The target is a DUF2384 domain-containing protein from Pseudoalteromonas, possibly just one domain of it: MTRSNVNLESTESALVALKAFFSIMTQWRVSEEEQRILLGNPTNEVFETWKCGEATSLEKDVFMRISYVIGIYKNLMTLFPKQNQANEWLHKPNKAFDGSTALGLMLLGQTVHLREVRRYLDAQL
The binder is a 70-residue minibinder, and its starting sequence is: QFFFEENSEAFVDFLLALAMVFLFGNGDVSESPEEDEKKFRKFLEEFNIDLSEETFQRVMKRFREIKKKR

Predicted structure:
């Protein structure tokens, strides 16, 4: 068995990323309107096809957004001993975000905002 | 095209995050590392991800360490 590569532009990679994203959205109790913002504001039609597992590929920006969200999830599950604490952290006011929630920062709608939350959590490990 | 080299730190970290999403997020409390490995292998097969055993074990070792600390 030699090494293999994962082609992130393949249908399989798109479906894996989307399946992970929507699992996280359910656990974090993020609304569908908010989910669209996190994904870069796809049209409702595109968003619904993604929910149904019918994506053929993802643009680089969308994949990067999902990768940040998955990394945030990993960091939270690493940092918190109880699963509900990890899942609720995004919704709690936080002094690091000037009294806003991390989800509020993420919902500003640009990929840099997801990266900022990811980097904050990386520093807490 | 987006590719990871299989043994890269970035790829292993990404796989670890996926393992956490799918193994912690579904609410299953695994009784053993062997059951966690079986579930994650099934997931990888579903998505046609073929890993060397070395890379798979790197991911599962990190997963087990995090699970023990929780």
């Amino acid at each position: 068995m030699t090494r293999s590569n994962v082609n992130l532009e393949s249908t399989e990679s798109a479906l894996v990323a989307l399946k992970a994203f929507f699992s996280i959205m359910t656990q974090w109790r993020v609304s569908e309107e908010e989910q669209r913002i996190l994904l870069g504001n796809p049209t409702n039609e595109v968003f619904e096809t993604w929910k149904c597992g019918e994506a053929t590929s993802l643009e680089k920006d969308v994949f990067m957004r999902i990768s940040y969200v998955i990394g945030i999830y990993k960091n939270l599950m690493t940092l918190f001993p109880k699963q509900n604490q990890a899942n609720e952290w995004l919704h709690k006011p936080n002094k690091a975000f000037d009294g806003s929630t991390a989800l509020g920062l993420m919902l500003l709608g640009q990929t840099v905002h997801l990266r900022e939350v990811r980097r904050y959590l990386d520093a807490q490990l | 095209q987006f590719f990871f080299e299989e043994n890269s730190e970035a790829f292993v970290d990404f796989l670890l995050a996926l393992a956490m999403v799918f193994l912690f997020g579904n609410g299953d409390v695994s009784e053993s590392p062997e059951e966690d490995e079986k579930k994650f292998r099934k997931f990888l097969e579903e998505f046609n991800i073929d890993l060397s055993e070395e890379t798979f074990q790197r991911v599962m070792k990190r997963f087990r360490e995090i699970k023990k600390k929780r």

Every structure here, and every verdict of better or worse, comes from computation, not from a measured affinity. Whether any of these designs really binds is unknown.

The site on the target is mostly helical. It offers a greasy surface, including Leu15, Val16, Ala20, Ile24, Phe63, Ile70, Tyr73 and Met77, with positive charges nearby at Lys19, Lys74 and Arg118. Loops around Leu8, Ser57 to Leu58 and Phe80 to Pro81 line its edges.

In the starting model, the binder's helix 1 does much of the work. Phe14, Ala17, Leu18, Met20, Val21, Phe22 and Phe24 all meet the target, and Asp13 forms salt bridges with the target's Lys74 and Arg118. Helix 2 adds Phe43 and Phe47, the N-terminal loop adds several aromatic residues, and Arg70 sits at the C-terminal end. Each step below tests one or more substitutions on the incumbent, the best design so far.

Up, down, or flat: where does predicted binding go after Phe14→Leu and Met20→Ile, both in helix 1?

Prediction: Down. The incumbent stays. Phe14 rests against the target's Phe63, while Leu14 meets Ile70 instead. Ile20 keeps Met20's contacts with Lys74 and Met77 and adds Tyr73. The loss of an aromatic partner for Phe63 may be what costs, though the pair was only tested together.

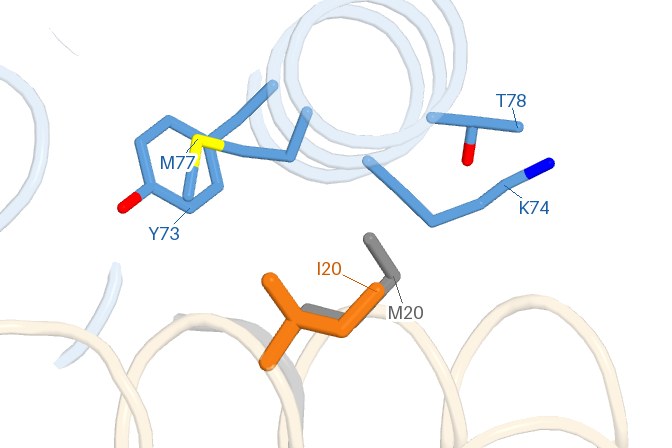
Met20→Ile beside the target's Tyr73, Lys74, Met77 and Thr78; the old side chain is gray, the new one orange and the target's residues blue. The close-ups each come from a single predicted structure, whose polar contacts are dashed; the discussion ignores those that don't recur across predictions.

If Phe2→Met, Phe3→Tyr and Ala17→Val went into the binder, would the complex be more or less stable?

Prediction: Far less stable. The incumbent stays, and the variant yields no reliable model of the complex, so its new contacts can't be read. In the incumbent, Phe2 and Phe3 touch the target's N-terminal stretch, and Ala17 lies against Ile70 and Lys74. Val17 is bulkier and may not fit there, but the three substitutions can't be separated.

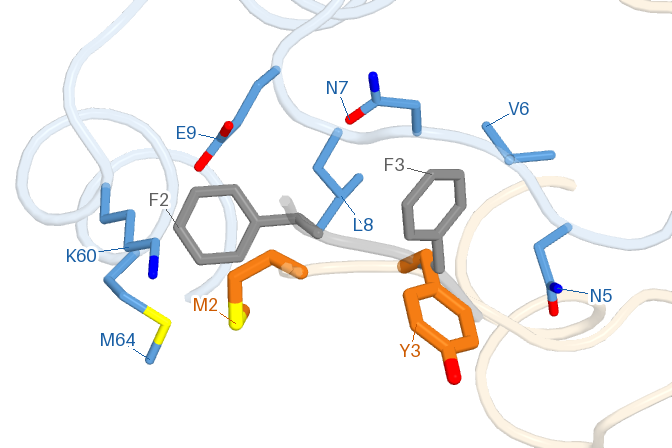
Phe2→Met and Phe3→Tyr near the target's Asn5, Val6, Asn7, Leu8, Glu9, Lys60 and Met64.

In what direction, if any, would Met20→Val alone move binding?

Prediction: Upward. This variant becomes the incumbent. Met20 touches the target's Lys74 and Met77; Val20 keeps both and adds Tyr73. Elsewhere, the binder's Phe2 reaches Phe63 and its Ile66 reaches Lys74. A compact, greasy side chain seems to suit this patch.

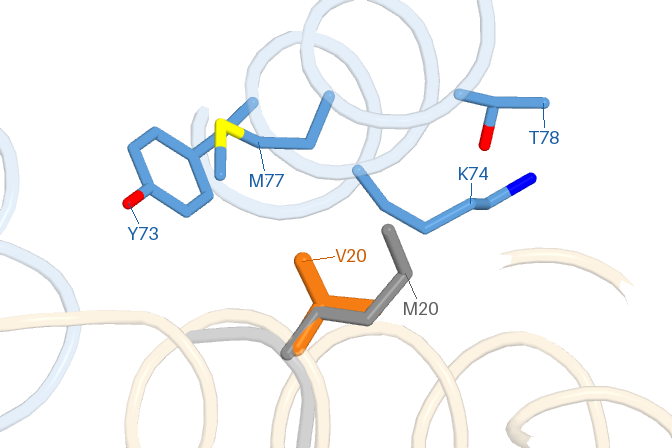
Met20→Val beside the target's Tyr73, Lys74, Met77 and Thr78.

Do Ala17→Leu and Leu18→Met, neighbors in helix 1, enhance binding?

Prediction: No, they reduce it greatly. The incumbent stays. Ala17 lies against the target's Ile70 and Lys74, and Leu18 against Val16, but the variant again gives no dependable model. Leu18 and Met18 are both greasy and similar in size, so the added bulk at position 17 is the likelier problem, though that remains an inference.

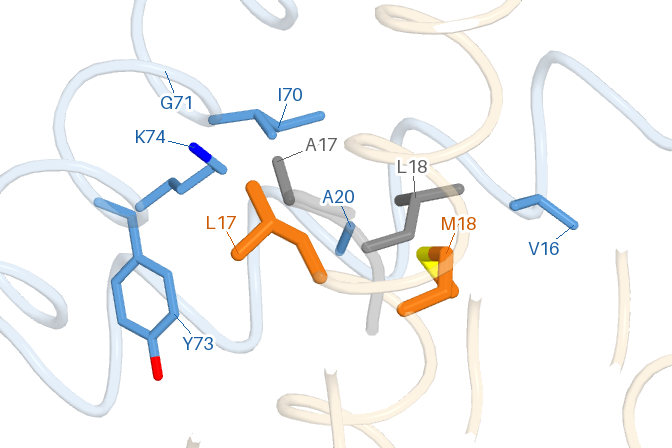
Ala17→Leu and Leu18→Met near the target's Val16, Ala20, Ile70, Gly71, Tyr73 and Lys74.

Would a variant with Asp13→Glu, Leu18→Ser and Phe47→His be preferred over the incumbent?

Prediction: No, the incumbent binds better. Glu13 keeps the negative charge but only grazes the target's Lys74 and Arg118, where Asp13 has salt bridges. Ser18 has little left of Leu18's contact with Val16. His47 keeps Val16 but loses Leu15 and Lys19. New contacts from the binder's Phe11 and Phe14 don't make up for this. Weaker charge pairing and less greasy contact could both contribute.

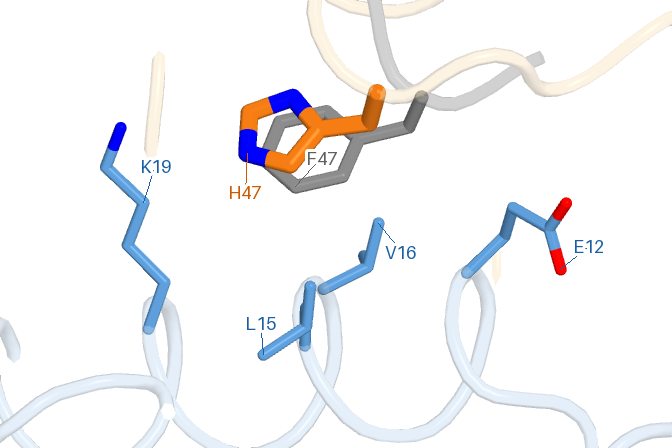
Phe47→His beside the target's Glu12, Leu15, Val16 and Lys19.

Up, down, or flat: what follows Glu6→Gln, Phe11→Val and Val20→Glu?

Prediction: Down, by a wide margin. The incumbent stays, and no trustworthy complex emerges. Glu6 only brushes the target's Ser4 and Asn5, and Phe11 touches Val6. Val20 sits among Tyr73, Lys74 and Met77, where a charged Glu probably gives up greasy contact, even with a lysine close by. The shared test leaves the blame unassigned.

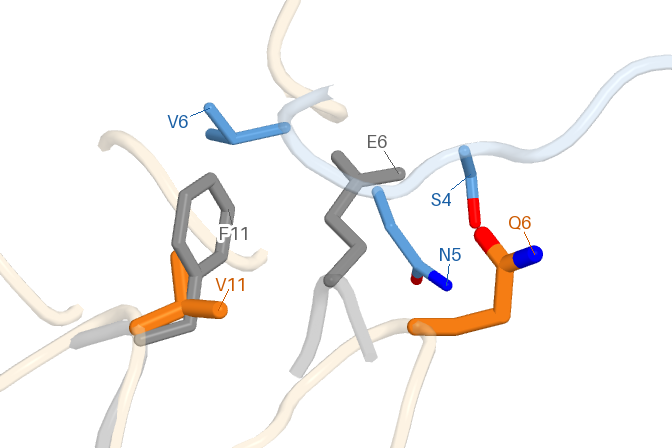
Phe11→Val and Glu6→Gln near the target's Ser4, Asn5 and Val6, with the variant laid onto the earlier design's pose.

Would Gln1→Asn and Glu6→Pro, both in the N-terminal loop, make the complex more or less stable?

Prediction: About equally stable. The incumbent stays. Residue 1 has no steady contact before or after, and Pro6 gives up only Glu6's faint touch on the target's Ser4 and Asn5. The binder's Phe2 also loses Leu8 and Phe63, yet the prediction holds, which hints that those contacts are worth little.

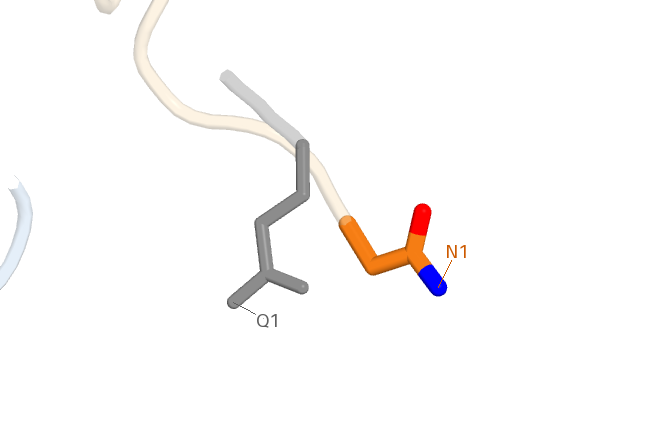
Gln1→Asn, with the old binder laid onto the new pose; no target residue is close enough to be drawn.

In what direction would Val21→Pro, Asn48→Met and Arg70→Asn move binding?

Prediction: Sharply downward. The incumbent stays, with no usable model of the variant. Val21, in helix 1, nestles against the target's Ala20, Ile24 and Tyr73. Arg70 hydrogen-bonds to the backbone of Met77, Phe80 and Pro81, while Asn48 hardly meets Glu12. Proline tends to disrupt helices, so it is a strong suspect, but the shorter, uncharged Asn70 could also hurt.

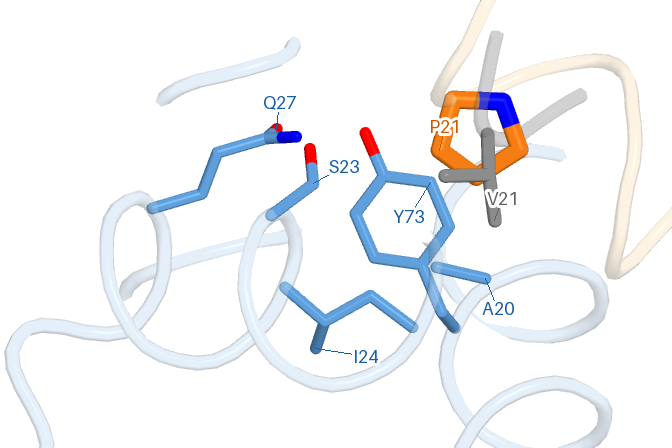
Val21→Pro near the target's Ala20, Ser23, Ile24, Gln27 and Tyr73, with the variant laid onto the earlier design's pose.

Does a variant with Phe3→Tyr and Val12→Ile enhance binding?

Prediction: No, binding is unaltered. The incumbent stays. Phe3 skims the target's residues 3 to 8, and Tyr3 settles more firmly on Asn5, Val6 and Asn7. Position 12 has no steady contact with either side chain. Both residues at position 3 are aromatic, which may be why so little changes.

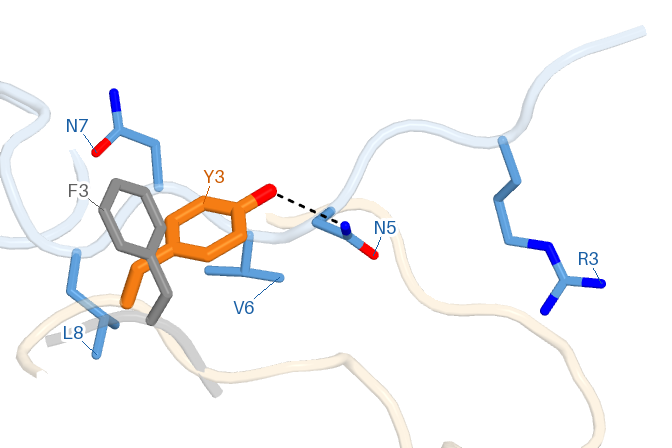
Phe3→Tyr near the target's Arg3, Asn5, Val6, Asn7 and Leu8.

Would Phe2→Glu with Leu16→Met be preferred over the incumbent?

Prediction: No, the incumbent binds better. Phe2 touches the target's Leu8, Lys60 and Phe63; Glu2 holds nothing steadily. Met16 keeps Leu16's contact with Lys74. Farther away, the binder's Asp13 loses its salt bridges to Lys74 and Arg118, and Arg70 loses its hydrogen bond to the backbone of Pro81. The lost charge pairs are a plausible cost.

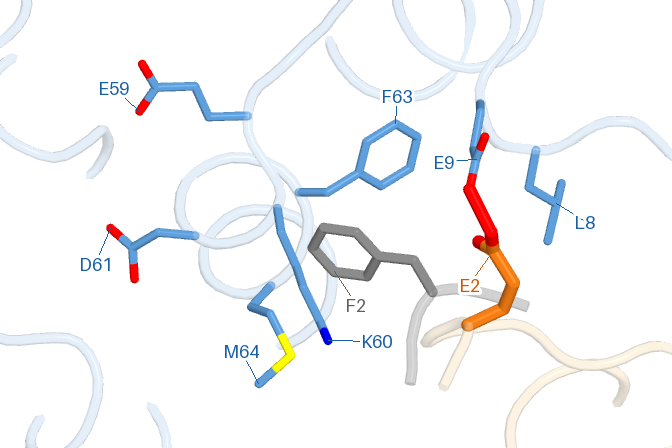
Phe2→Glu near the target's Leu8, Glu9, Glu59, Lys60, Asp61, Phe63 and Met64.

Up, down, or flat: binding after Phe2→Ser, Glu6→Pro and Lys69→Arg?

Prediction: Up. All three substitutions enter the incumbent. Ser2 merely skims the target's Glu9, and Pro6 makes no steady contact. Arg69, in helix 3, now reaches Thr78, which Lys69 did not. The binder's Phe3 and Phe4 both gain Phe63, perhaps more than replacing Phe2's greasy contact. No single substitution can claim the gain.

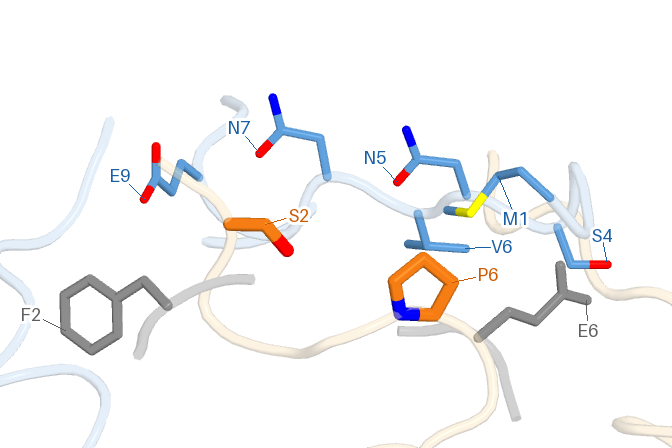
Phe2→Ser and Glu6→Pro near the target's Met1, Ser4, Asn5, Val6, Asn7 and Glu9, with the old binder laid onto the new pose.

If Asn7→Asp went into the binder alone, would the complex be more or less stable?

Prediction: About equally stable. The incumbent stays. Asn7 has no steady contact, whereas Asp7 hydrogen-bonds to the target's Ser4, both to its backbone and to its side chain. The binder's Asp50 and Ser52 also pick up Asn5 and Arg3. The contacts alone don't explain why these additions earn nothing.

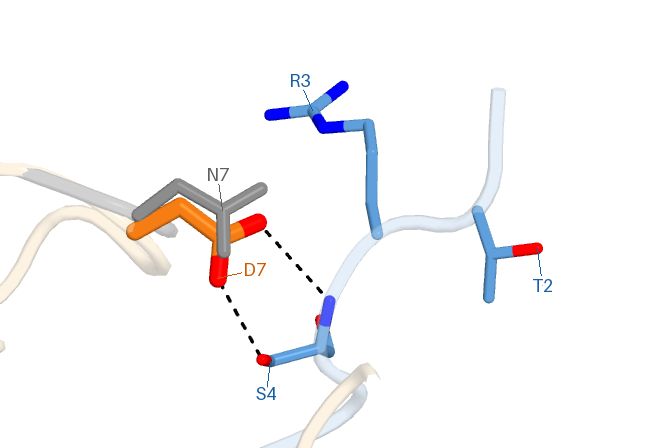
Asn7→Asp near the target's Thr2, Arg3 and Ser4.

In what direction, if any, would Ser2→Lys and Phe24→Tyr move binding?

Prediction: No direction; it stays put, and so does the incumbent. Ser2 gives up only a glancing touch on the target's Glu9. Phe24, in helix 1, rests on Met77, and Tyr24 does the same. Keeping an aromatic ring there probably preserves what matters.

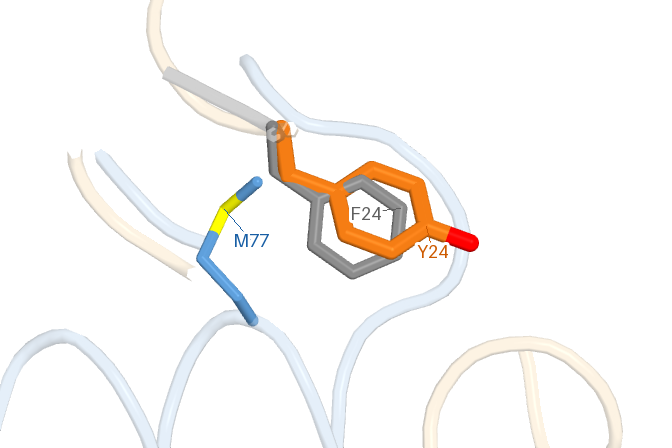
Phe24→Tyr beside the target's Met77.

Does combining Asp13→Tyr, Asp28→Asn and Arg70→Gln enhance binding?

Prediction: No, it reduces binding greatly. The incumbent stays, and the variant has no reliable model. Tyr13 lacks the negative charge that pairs Asp13 with the target's Lys74 and Arg118. Gln70 lacks the length and charge of Arg70, which hydrogen-bonds to the backbone of Met77, Phe80 and Pro81. Position 28 has no steady contact to lose. Either of the other two could be responsible, or both.

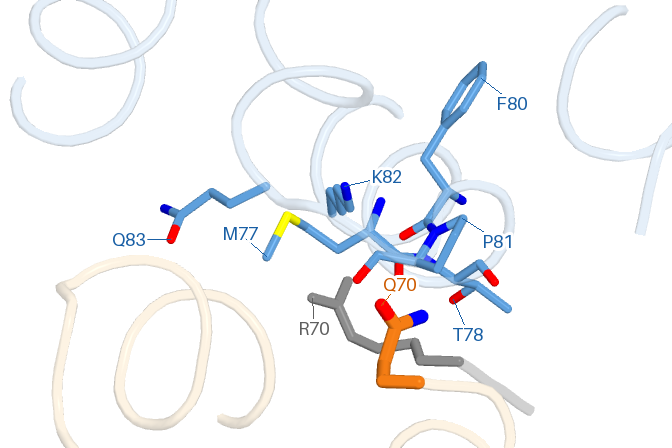
Arg70→Gln near the target's Met77, Thr78, Phe80, Pro81, Lys82 and Gln83, with the variant laid onto the earlier design's pose.

Would Gln1→His be preferred over the incumbent?

Prediction: No; neither binds better. The incumbent stays. Neither side chain holds steady contact with the target, which fits the lack of change.

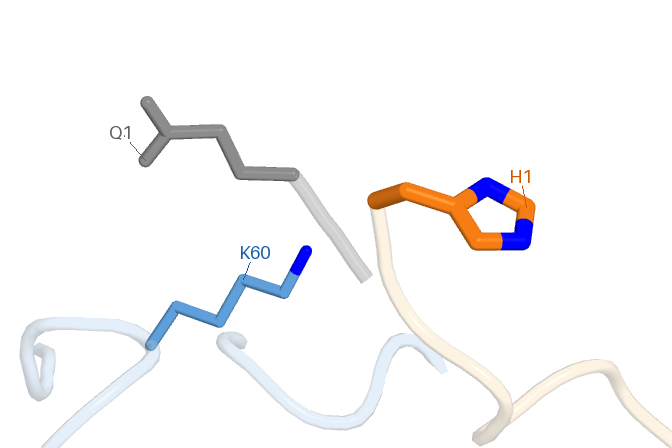
Gln1→His near the target's Lys60, with the old binder laid onto the new pose.

Up, down, or flat: binding after Phe3→Tyr and Phe43→His?

Prediction: Up. Both substitutions join the incumbent. Phe3 touches the target's Leu8, Lys60 and Phe63. Tyr3 keeps Phe63, adds Ser10 and Ser13, and hydrogen-bonds to the backbone of Leu58. His43, in helix 2, drops Phe43's contact with Val16, but the binder's Phe22 picks up Val16 while losing Lys19. Tyrosine's polar hydroxyl, absent from Phe, may help here, though the two substitutions came together.

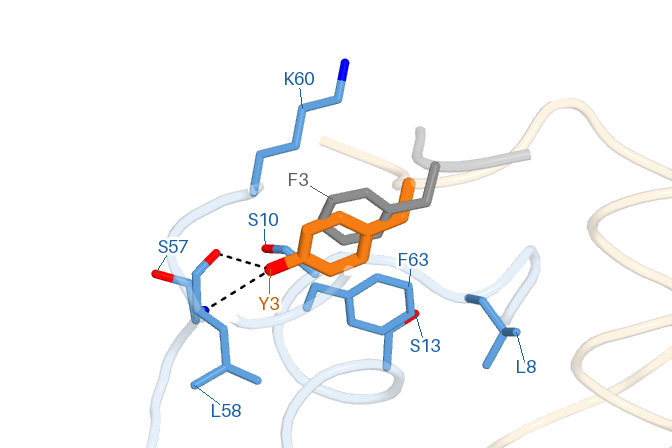
Phe3→Tyr near the target's Leu8, Ser10, Ser13, Ser57, Leu58, Lys60 and Phe63.

If Gln1→Ser, Val20→Ser and Val21→Ala went in, would the complex be more or less stable?

Prediction: Far less stable. The incumbent stays. Ser20 keeps the target's Tyr73 and Lys74 but loses Met77. Ala21 still meets Ala20, Ile24 and Tyr73, though with a smaller side chain. Ser1 loses only a light touch on Glu9 and Ser10. Elsewhere, the binder's Phe14 loses Ala17 and Arg69 loses Leu125, while Asn48 gains Glu12. Less greasy surface in helix 1 is the likely cost.

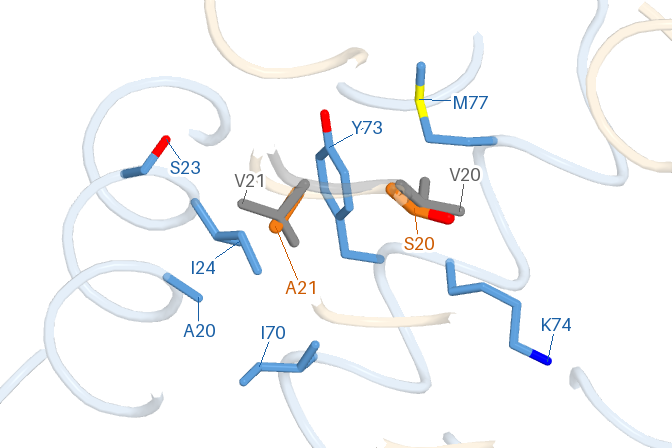
Val21→Ala and Val20→Ser near the target's Ala20, Ser23, Ile24, Ile70, Tyr73, Lys74 and Met77.

In what direction would Val21→Phe, Phe24→His and Phe47→Val move binding?

Prediction: Downward. The incumbent stays. Phe21 keeps Val21's contacts and adds the target's Ser23, but His24 only grazes Met77 and Gln83. Val47 keeps Val16 and loses Leu15 and Lys19. The binder's Val20 also loses Tyr73, and its Phe22 loses Ala20. One added contact seems not to offset the greasy contact lost around it.

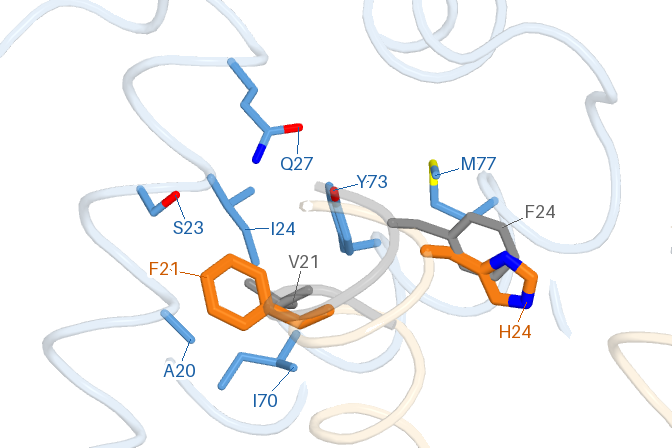
Val21→Phe and Phe24→His near the target's Ala20, Ser23, Ile24, Gln27, Ile70, Tyr73 and Met77.

The last incumbent is therefore the best design overall, predicted to bind far better than the start. It carries Phe2→Ser, Phe3→Tyr, Glu6→Pro, Met20→Val, Phe43→His and Lys69→Arg: QSYFEPNSEAFVDFLLALAVVFLFGNGDVSESPEEDEKKFRKHLEEFNIDLSEETFQRVMKRFREIKKRR

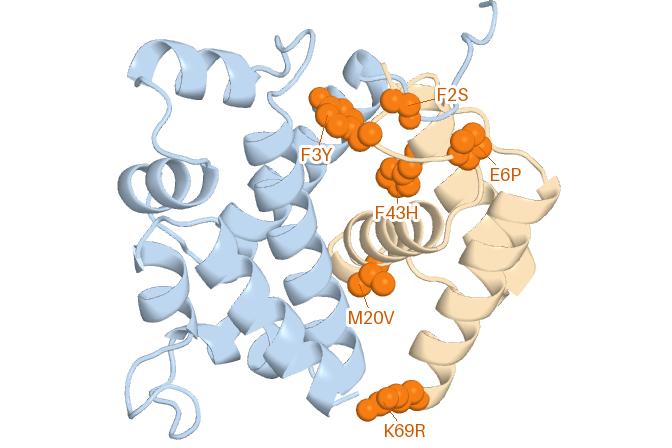
The whole final complex, with the target in pale blue, the binder in pale orange and the side chains that differ from the start as orange spheres.

What does this target want from a binder? Above all, the predictions favor a greasy helix 1 with well-chosen sizes. Val at position 20 has the clearest support, since it improved the prediction on its own; Ser and Glu there appeared only in much weaker variants. Val21 is also worth keeping, as Pro, Ala and Phe all came with losses, and so is a small Ala17, since both bulkier replacements sat in failing combinations. Leu18 and aromatic residues at 14 and 47 look favorable too. Position 24 seems to accept Phe or Tyr, but His came with a loss.

Charge matters at two places. The predictions favor Asp13 facing the target's Lys74 and Arg118, and Arg70 reaching the backbone of Met77, Phe80 and Pro81. Replacements at both sites always came with other substitutions, so their separate costs are unknown.

The N-terminal loop is more forgiving. Positions 1 and 7 tolerated changes made alone or with little else, and Ser2 and Pro6 sit in the best design. Position 3 favors an aromatic residue, with Tyr promising when it can hydrogen-bond to Leu58's backbone. What to avoid is proline within helix 1, extra bulk at 17, and polar or charged side chains at 20. New contacts alone are no guarantee: Asp7 gained hydrogen bonds without any predicted benefit.